Side-chain swaps in a nanobody against MabA

The target is the bacterial 3-oxoacyl-[acyl-carrier-protein] reductase MabA.

Target sequence: MTNAYSQALSADAPVAVVTGGASGIGYAVAAALVEQGYHVTIAGRRPDALAEAVQKLQLIDDQAQIDGVVTDVGKYDQVDRLFAAVEEKHGRIDALVSAAAALHVAPFDELTHADWLEMVDVVLNGAALACMHAAKRMKAQGGGRMVLVGSVSGMVSDAGLAHYNAAKAGLHSLGRSLAVDLAPYNITANVVAPGWIRTPMIADFVDTVSAEWLRHMNPMSRAASPDEVANLVRYLIIDAPTFVTGAVIPVDGGQTAMNHYH

Starting nanobody (the binder), numbered sequentially along its chain: EVKLVESGGGLVQPGGSLRLSCAASGSTLGFDSMGWYRQTPGKQRDLVADIFKDGTTYYGDSVKGRFTISRDNTKNTVYLQMNSLKPEDTAVYYCYGLGYLSLVYWGQGTQVTVSS

Backbone model:
Amino acid sequence: MTNAYSQALSADAPVAVVTGGASGIGYAVAAALVEQGYHVTIAGRRPDALAEAVQKLQLIDDQAQIDGVVTDVGKYDQVDRLFAAVEEKHGRIDALVSAAAALHVAPFDELTHADWLEMVDVVLNGAALACMHAAKRMKAQGGGRMVLVGSVSGMVSDAGLAHYNAAKAGLHSLGRSLAVDLAPYNITANVVAPGWIRTPMIADFVDTVSAEWLRHMNPMSRAASPDEVANLVRYLIIDAPTFVTGAVIPVDGGQTAMNHYH
Amino acid sequence: EVKLVESGGGLVQPGGSLRLSCAASGSTLGFDSMGWYRQTPGKQRDLVADIFKDGTTYYGDSVKGRFTISRDNTKNTVYLQMNSLKPEDTAVYYCYGLGYLSLVYWGQGTQVTVSS
């Protein structure tokens, strides 16, 4: 079913903001939304990666308005500038996808205050600030859809990830709070929690091990592609009924449902 | 920076034995699994042996019964005892560790040569 904004009138097309949109899950989500007629602004820290991603997204639909804005979501003023740019260009936000993340692993006894603050700023505080901006615009326009990219690490804990686990668990709770507080305004908020994601770094490795080896890691004996996660995010934004809100949905091949007895 | 350092390779006669070791350094991170791959020139890497944190082991068919893998989780070190070595076991042996967040770490490799 197409809505009134899926017509070929690009000035009235829905608008999405995707943080962490230059790579990985965020890029796959941005691509899926462009395929569905969205104008998309992606944000990320690396100018070259953003420029490359914008070019690729533009090839999907030459009528889509695609922008990249260099943004460290852990920096308050940069998030403000991102949303000011979106407001100036489009004056609307129909979807927010928060997929910006940081990668840092350290045992708790080696974890510094600075490491802690940086992780929480990027993963949790930056997402919260983006949601505040999006919620203000969505309230004014009569609705919207938010999806936060969490992690199975926000549900169960791995060693060496105390700051990451805490920030992701906080993000899951934020998603539930947004759902409750924003429901009166026709705004939904949901979390997708990915497990093991296939990256170029691990692809060769997983292609050479046995299926029995892979089953030890995951009931489906594989990692998910970024596209598999993006398909659920697209569903939550475009097709899900508004009664689907406040959910935390693992996309992990059953990893967190598995009993790890040996 | 996480580094994996192999040792124990070398030249050995057919029927002989070698013991490889691989130590992780640079971080106290645990690995979900550690193990060994080997590569002969012009071929894909082959799984030799793998061991999970819980002690579960896997072996490639060509080495099962001859090679034994073990690990010391407190030292992030994996060992490969190679017995009854054959000329076809000649290869560069690479240590690996599967870390969190889908990170895979590789060592630089150690040469094992089995020749008469």
């Amino acid at each position: 079913m197409t809505n009134a904004y899926s017509q070929a009138l690009s000035a009235d097309a829905p608008v999405a903001v995707v943080t962490g949109g230059a790579s990985g899950i965020g890029y796959a989500v941005a691509a899926a939304l462009v395929e569905q007629g969205y104008h998309v602004t992606i944000a990320g820290r690396r100018p070259d990666a953003l420029a490359e991603a914008v070019q690729k997204l533009q090839l999907i639909d030459d009528q889509a308005q695609i922008d990249g804005v260099v943004t460290d979501v852990g920096k308050y003023d940069q998030v403000d500038r991102l949303f000011a740019a979106v407001e100036e260009k489009h004056g609307r936000i129909d979807a927010l996808v928060s997929a910006a993340a940081a990668l840092h692993v350290a045992p708790f006894d080696e974890l510094t205050h600075a490491d802690w603050l940086e992780m929480v700023d990027v993963v949790l505080n930056g997402a919260a600030l983006a949601c505040m901006h999006a919620a203000k615009r969505m309230k004014a326009q009569g609705g919207g859809r938010m999806v936060l990219v969490g992690s199975v690490s926000g549900m169960v804990s791995d060693a060496g990830l105390a700051h990451y686990n805490a920030a992701k668990a906080g993000l899951h709770s934020l998603g539930r709070s947004l759902a409750v507080d924003l429901a009166p305004y026709n705004i939904t908020a949901n979390v997708v929690a990915p497990g093991w994601i296939r990256t170029p770094m691990i692809a060769d490795f997983v292609d050479t091990v046995s299926a029995e080896w892979l089953r030890h890691m995951n009931p489906m004996s594989r990692a998910a592609s970024p596209d598999e996660v993006a398909n659920l995010v697209r569903y939550l934004i475009i097709d899900a009924p508004t009664f689907v809100t406040g959910a935390v949905i693992p996309v992990d091949g059953g990893q967190t449902a598995m009993n790890h007895y040996h | 920076e996480v580094k994996l350092v192999e040792s124990g390779g070398g030249l050995v006669q057919p029927g002989g034995s070698l013991r490889l070791s691989c130590a992780a350094s640079g971080s106290t991170l645990g690995f979900d699994s550690m193990g060994w791959y080997r590569q002969t020139p012009g071929k894909q890497r082959d799984l030799v042996a793998d061991i999970f944190k819980d002690g579960t082991t896997y072996y490639g068919d060509s080495v099962k019964g001859r090679f034994t893998i073990s690990r010391d989780n407190t030292k992030n070190t994996v060992y490969l005892q190679m017995n009854s070595l054959k000329p076809e076991d000649t290869a560069v042996y690479y240590c690996y560790g599967l870390g969190y967040l889908s990170l895979v770490y590789w060592g630089q490799g150690t040469q094992v040569t089995v020749s008469s």

All structures here are computed, and every effect on binding is a prediction drawn from them, not a measurement.

1. Q: Binder Leu98, in CDR3, has no assignable contacts because the starting design lacks a reliable pose. Is Leu98Phe a predicted upgrade?

A: Yes, an upgrade, and this variant becomes the baseline. Phe98 packs against target Trp196, Phe205, Trp213 and Met217. Its broad ring probably fills this aromatic, nonpolar patch better than leucine can.

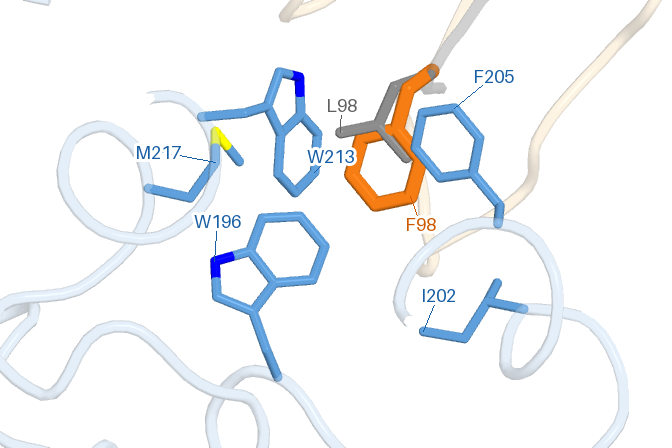
Leu98Phe near target Trp196, Ile202, Phe205, Trp213 and Met217, with the old side chain gray, the new one orange and target residues blue. Dashes in these pictures mark polar contacts in a single prediction; the text counts only contacts that most of the models share.

2. Q: Binder Ser33, in CDR1, rests against target Trp213 and hydrogen-bonds to it. What's the predicted binding verdict on Ser33Arg?

A: Unfavorable: much weaker binding. The variant has no dependable pose, so Ser33 stays. A long, charged arginine probably cannot fit where the small serine meets the tryptophan.

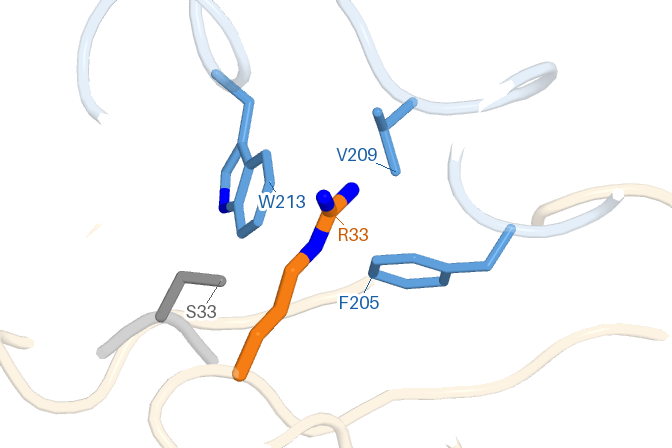
Ser33Arg with target Phe205, Val209 and Trp213.

3. Q: Binder Asp32, in CDR1, makes no consistent contact with the target. Does Asp32His improve predicted binding?

A: No, it stays about the same, and the baseline keeps Asp32. His32 hydrogen-bonds to target Asp158 and touches Met217, while binder Leu29 loses contact with target Pro107. The gains and the loss may cancel.

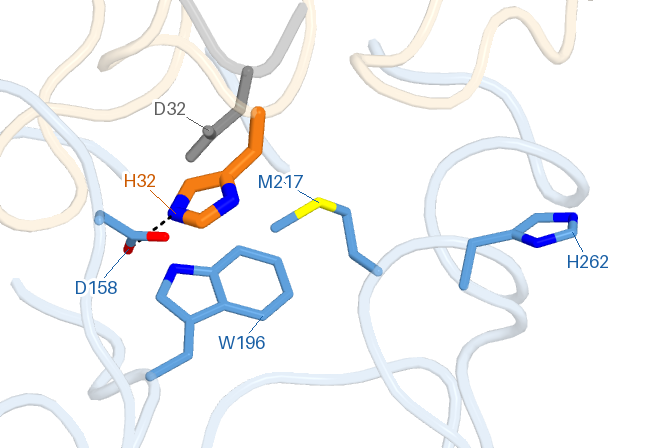
Asp32His with target Asp158, Trp196, Met217 and His262.

4. Q: Binder Phe52, in CDR2, lies against target Trp213, His216 and Met217. How does Phe52Tyr affect the modelled bound state?

A: It is strongly destabilised, and Phe52 stays. No convincing pose emerges. Tyrosine adds only a hydroxyl, which suggests that this spot has no room or no hydrogen-bond partner for a polar tip.

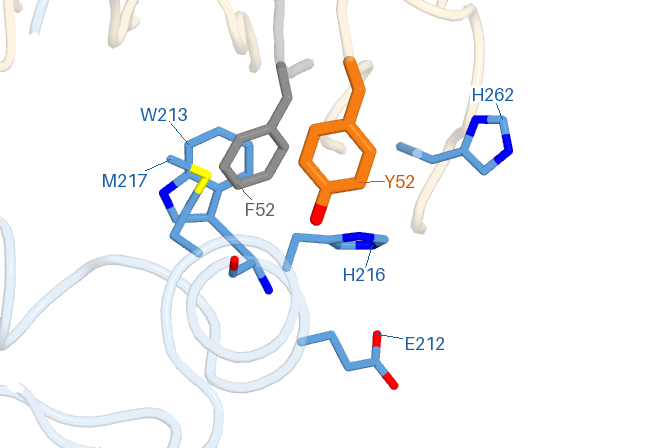
Phe52Tyr with target Glu212, Trp213, His216, Met217 and His262.

5. Q: Binder Ser33 still has its hydrogen bond and close contact with target Trp213. Would Ser33Ile make predicted binding worse or better?

A: Much worse, with no reliable pose, so the swap is dropped. Both a charged and a nonpolar replacement fare badly here, so the position probably needs serine's small size, its hydroxyl or both.

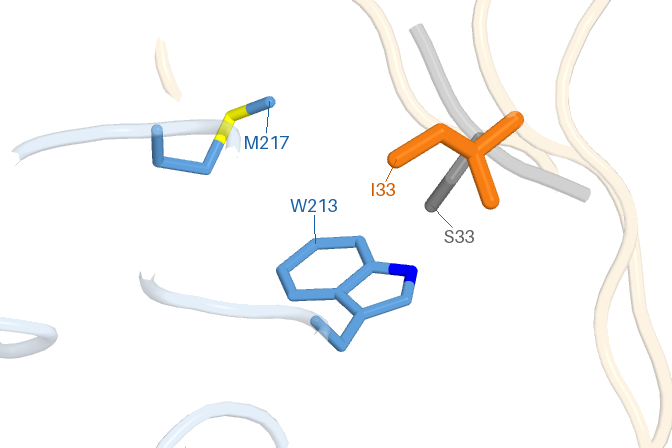
Ser33Ile with target Trp213 and Met217.

6. Q: Binder Leu29, in CDR1, contacts target Val105, Ala106, Pro107 and Gly160. Is Leu29Ala a predicted upgrade?

A: Yes, an upgrade, and Ala29 joins the baseline. It only grazes target Ala159, but binder Asp32 now meets target Met217, binder Tyr37 meets target Phe205, and binder Tyr100 meets target Gly160. Trimming the leucine may let the rest of the binder sit closer.

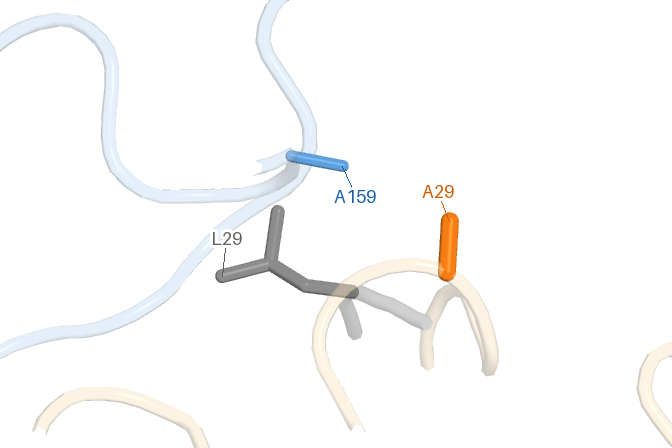
Leu29Ala near target Ala159, with the old binder superposed on the new pose.

7. Q: Binder Asp32 touches target Met217 and lies near the like-charged Asp158. In CDR3, binder Tyr100 contacts target Val105 and Gly160, and binder Leu103 meets the target's own Leu103. What's the predicted verdict on Asp32Glu+Tyr100Arg+Leu103Lys?

A: Unfavorable: far weaker binding, and the baseline stands. The variant lacks a trustworthy pose. It places charges against nonpolar surface and keeps an acid near target Asp158, but no single swap can be blamed.

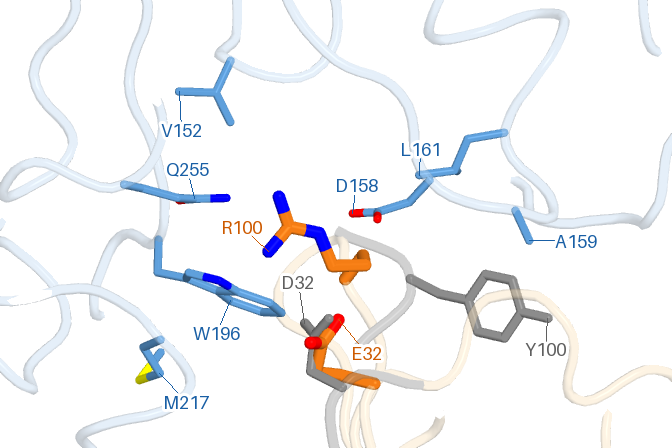
Tyr100Arg and Asp32Glu with target Val152, Asp158, Ala159, Leu161, Trp196, Met217 and Gln255.

8. Q: Binder Gly30, in CDR1, brushes target Ala159. In CDR2, binder Asp50 rests on target Trp213, and binder Phe52 on target Trp213, His216 and Met217. Does Gly30Tyr+Asp50Arg+Phe52Ser improve predicted binding?

A: No, it is far worse, and none of the swaps is kept. No firm pose is found. Losing the ring at 52 is a plausible cause, though added bulk at 30 or the reversed charge at 50 could also matter.

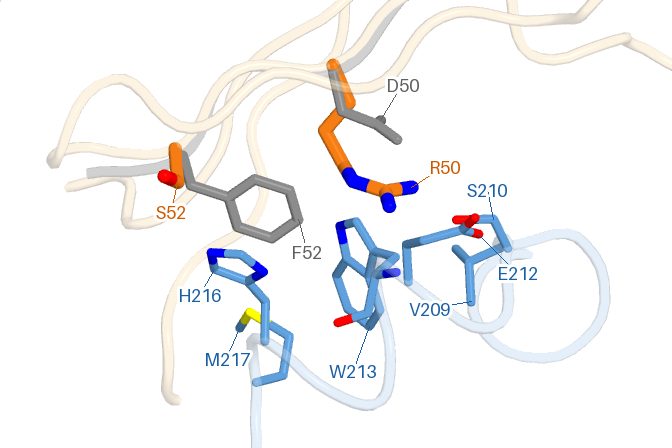
Asp50Arg and Phe52Ser with target Val209, Ser210, Glu212, Trp213, His216 and Met217, the variant superposed on the earlier pose.

9. Q: Binder Asp32 sits against target Met217, with its negative charge close to target Asp158. How does Asp32Ile affect the modelled bound state?

A: It is strongly destabilised, so Asp32 stays. Ile32 still touches target Met217, and new hydrogen bonds link binder Tyr37 to target Thr208 and the Phe205 backbone, and binder Asp50 to target Trp213. However, binder Ser33 loses its bond to target Trp213, binder Phe98 leaves target Met217, and binder Tyr100 leaves target Val105. The branched, nonpolar side chain may shift the binder enough to outweigh any relief from charge repulsion.

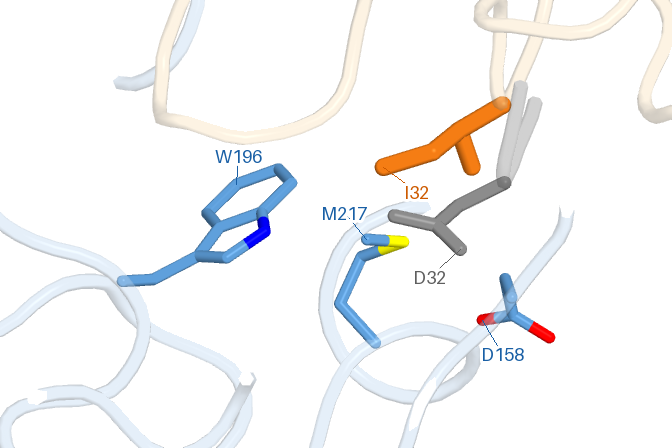
Asp32Ile with target Asp158, Trp196 and Met217.

10. Q: Binder Ala29 grazes target Ala159, and binder Thr56, in CDR2, touches target His216. In CDR3, binder Tyr96 lies on target Phe205, and binder Tyr100 on target Val105 and Gly160. Would Ala29Ile+Thr56Phe+Tyr96Pro+Tyr100Asn make predicted binding worse or better?

A: Much worse, and the baseline is unchanged. Without a reliable pose the cause is uncertain. Proline removes an aromatic contact and may distort the base of CDR3, while isoleucine restores bulk at 29, where trimming helps.

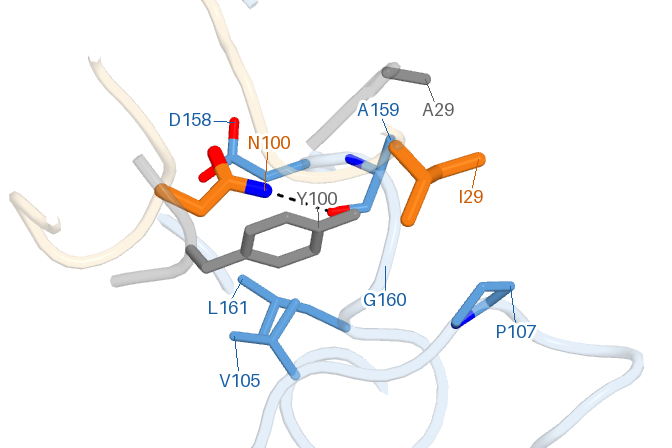
Tyr100Asn and Ala29Ile with target Val105, Pro107, Asp158, Ala159, Gly160 and Leu161.

11. Q: Binder Gly30 skims target Ala159, and binder Phe52 contacts target Trp213, His216 and Met217. Binder Tyr100 meets target Val105 and Gly160, and binder Val104, in CDR3, meets target Ile202 and Phe205. Is Gly30Leu+Phe52Tyr+Tyr100Trp+Val104Tyr a predicted upgrade?

A: No, a steep downgrade with no settled pose, and it is discarded. Phe52Tyr is very damaging alone and could account for this. The other swaps all add bulk, but their effects cannot be separated.

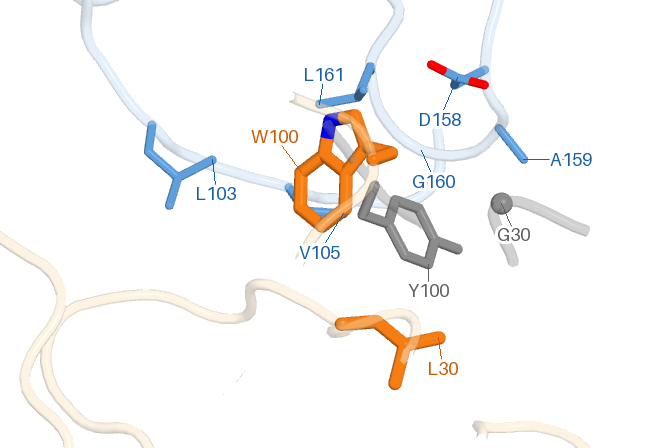
Tyr100Trp and Gly30Leu with target Leu103, Val105, Asp158, Ala159, Gly160 and Leu161.

12. Q: Binder Ser27, in CDR1, lightly touches target Pro107, and binder Phe52 rests on target Trp213, His216 and Met217. In CDR3, binder Leu101 contacts target Leu103, Leu161 and Tyr164, and binder Val104 contacts target Ile202 and Phe205. What's the predicted verdict on Ser27Trp+Phe52His+Leu101Ile+Val104Glu?

A: Unfavorable: much weaker binding, so the baseline holds. The model offers no dependable pose. A polar ring at 52 and a charge at 104 both seem poor matches for largely nonpolar partners, though neither is tested alone.

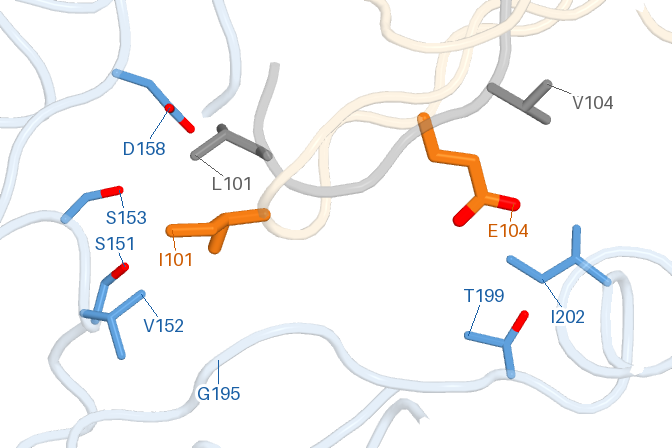
Leu101Ile and Val104Glu with target Ser151, Val152, Ser153, Asp158, Gly195, Thr199 and Ile202.

13. Q: Binder Asp50 touches target Trp213, binder Tyr96 touches target Phe205, and binder Ser102, in CDR3, touches target Trp196. Does Asp50Tyr+Tyr96Lys+Ser102Leu improve predicted binding?

A: No, it falls sharply, and the swaps are set aside. There is no credible pose to inspect. Lysine gives up the ring against target Phe205, and the larger residues at 50 and 102 may crowd the target's tryptophans.

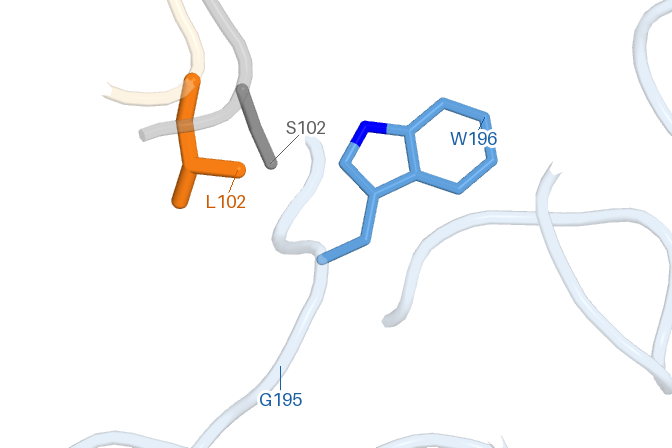
Ser102Leu with target Gly195 and Trp196, the variant superposed on the earlier pose.

14. Q: Binder Tyr58, in CDR2, contacts target Glu212 and His216. Binder Tyr100 meets target Val105 and Gly160, binder Ser102 meets target Trp196, and binder Val104 meets target Ile202 and Phe205. How does Tyr58Phe+Tyr100Val+Ser102Asn+Val104Leu affect the modelled bound state?

A: It is stabilised, and this variant becomes the baseline. Phe58 adds target Trp213 to its partners, Val100 fits against target Val105, Asp158 and Leu161, and Leu104 keeps target Phe205. Asn102 touches target Ile202 and hydrogen-bonds to Trp196, Thr199 and the Ile197 backbone. Elsewhere, binder Ser27 bonds to target Glu110, binder Ala29 reaches target Gly160 and binder Leu103 reaches target Val105, while binder Asp32 leaves target Met217. An amide can both donate and accept hydrogen bonds, which probably suits the target loop beside 102, but the gain belongs to the swaps as a group.

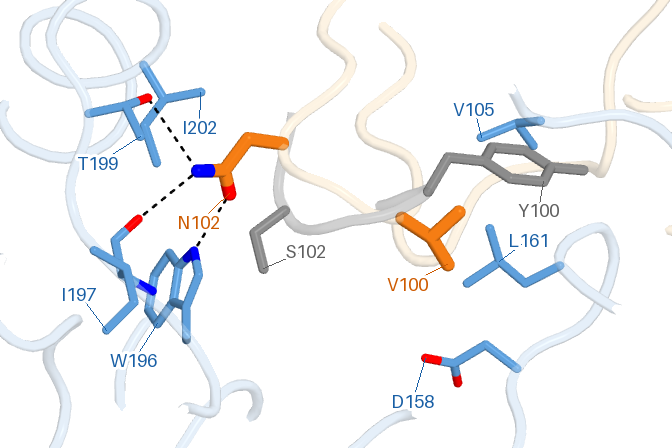
Tyr100Val and Ser102Asn with target Val105, Asp158, Leu161, Trp196, Ile197, Thr199 and Ile202.

15. Q: Binder Ser27 now hydrogen-bonds to target Glu110. Would Ser27Tyr make predicted binding worse or better?

A: Neither, so the baseline keeps Ser27. Tyr27 lies against target Val105, and binder Thr28 takes over the bond to target Glu110 while packing against it and Pro107. Binder Ala29 loses target Gly160. This edge of the interface seems able to trade one set of contacts for another.

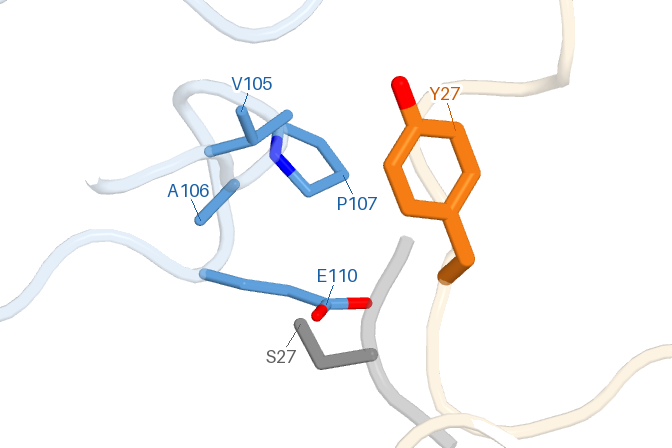
Ser27Tyr with target Val105, Ala106, Pro107 and Glu110.

16. Q: Binder Phe98 sits among target Trp196, Ile202, Phe205, Trp213 and Met217. Is Phe98Ile a predicted upgrade?

A: No, a large downgrade, and Phe98 stays. Ile98 reaches only target Phe205 and Trp213. Binder Ser33 loses its hold on that tryptophan and binder Tyr96 its hydrogen bond to it. Binder Asp50 gains a bond there and binder Asn102 packs on target Trp196, evidently without compensating. With leucine also inferior, the pocket appears to need a ring as well as a nonpolar side chain.

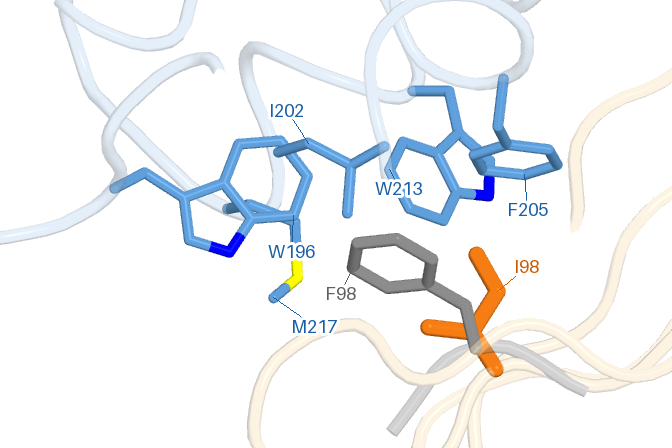
Phe98Ile with target Trp196, Ile202, Phe205, Trp213 and Met217.

17. Q: In CDR2, binder Thr56 touches target His216, while binder Thr57 has no lasting target contact. Binder Leu103 contacts target Leu103 and Val105. What's the predicted verdict on Thr56Val+Thr57Ala+Leu103Gln?

A: Favorable: stronger binding, and the swaps are carried forward. Val56 still touches target His216, Ala57 makes no steady contact, and Gln103 keeps only target Val105. Binder Ala29 loses target Gly160. These contacts do not explain the gain, and no swap is isolated.

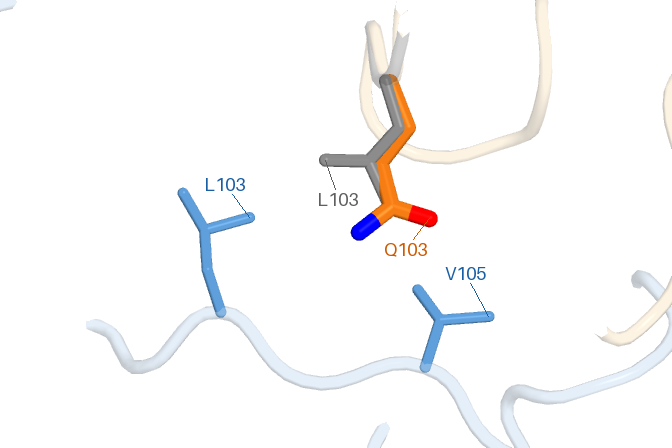
Leu103Gln with target Leu103 and Val105.

The best design overall is variant 17, which carries Leu29Ala+Thr56Val+Thr57Ala+Tyr58Phe+Leu98Phe+Tyr100Val+Ser102Asn+Leu103Gln+Leu104 in place of Val104. It is predicted to bind far better than the start, with a confidently modelled interface.

Final sequence: EVKLVESGGGLVQPGGSLRLSCAASGSTAGFDSMGWYRQTPGKQRDLVADIFKDGVAFYGDSVKGRFTISRDNTKNTVYLQMNSLKPEDTAVYYCYGFGVLNQLYWGQGTQVTVSS

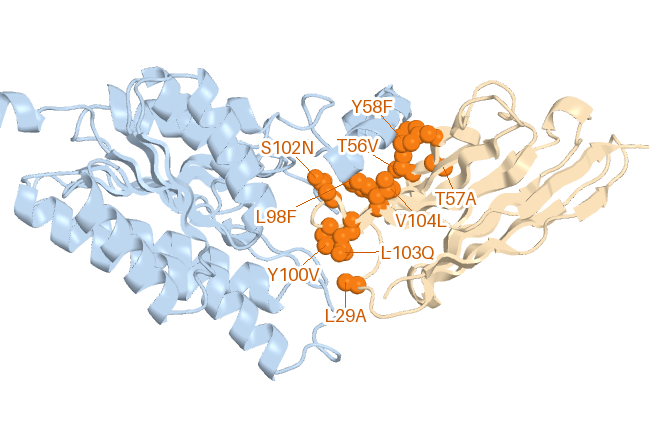
The whole final complex, with the target pale blue, the binder pale orange and side chains that differ from the start as orange spheres.

The predictions favor a binder that covers MabA's aromatic patch with rings. Binder Phe98 fills the space among target Trp196, Ile202, Phe205, Trp213 and Met217, and binder Phe52 lies against target Trp213, His216 and Met217. Small, polar binder Ser33 hydrogen-bonds to target Trp213. Single swaps support all three choices.

The surrounding preferences rest on grouped swaps and modelled contacts. Binder Tyr37, Tyr96, Leu104 and Trp106 offer aromatic or nonpolar surface to target Phe205, while binder Val56, Phe58 and the hydrogen-bonding Asp54 meet target His216. Binder Val100 and Leu101 give compact nonpolar packing near target Leu161, and binder Asn102 supplies an amide to the target loop from Trp196 to Thr199. In CDR1, alanine is favored over leucine at 29, while 27 accepts serine or tyrosine and 32 accepts aspartate or histidine.

The predictions argue against aliphatic side chains at binder position 98, a hydroxyl on the ring at 52, bulk at 33 and isoleucine at 32. Less certainly, they also disfavor enlarging 30 or 50, removing the ring at 96, and placing charges on the nonpolar contacts of CDR3.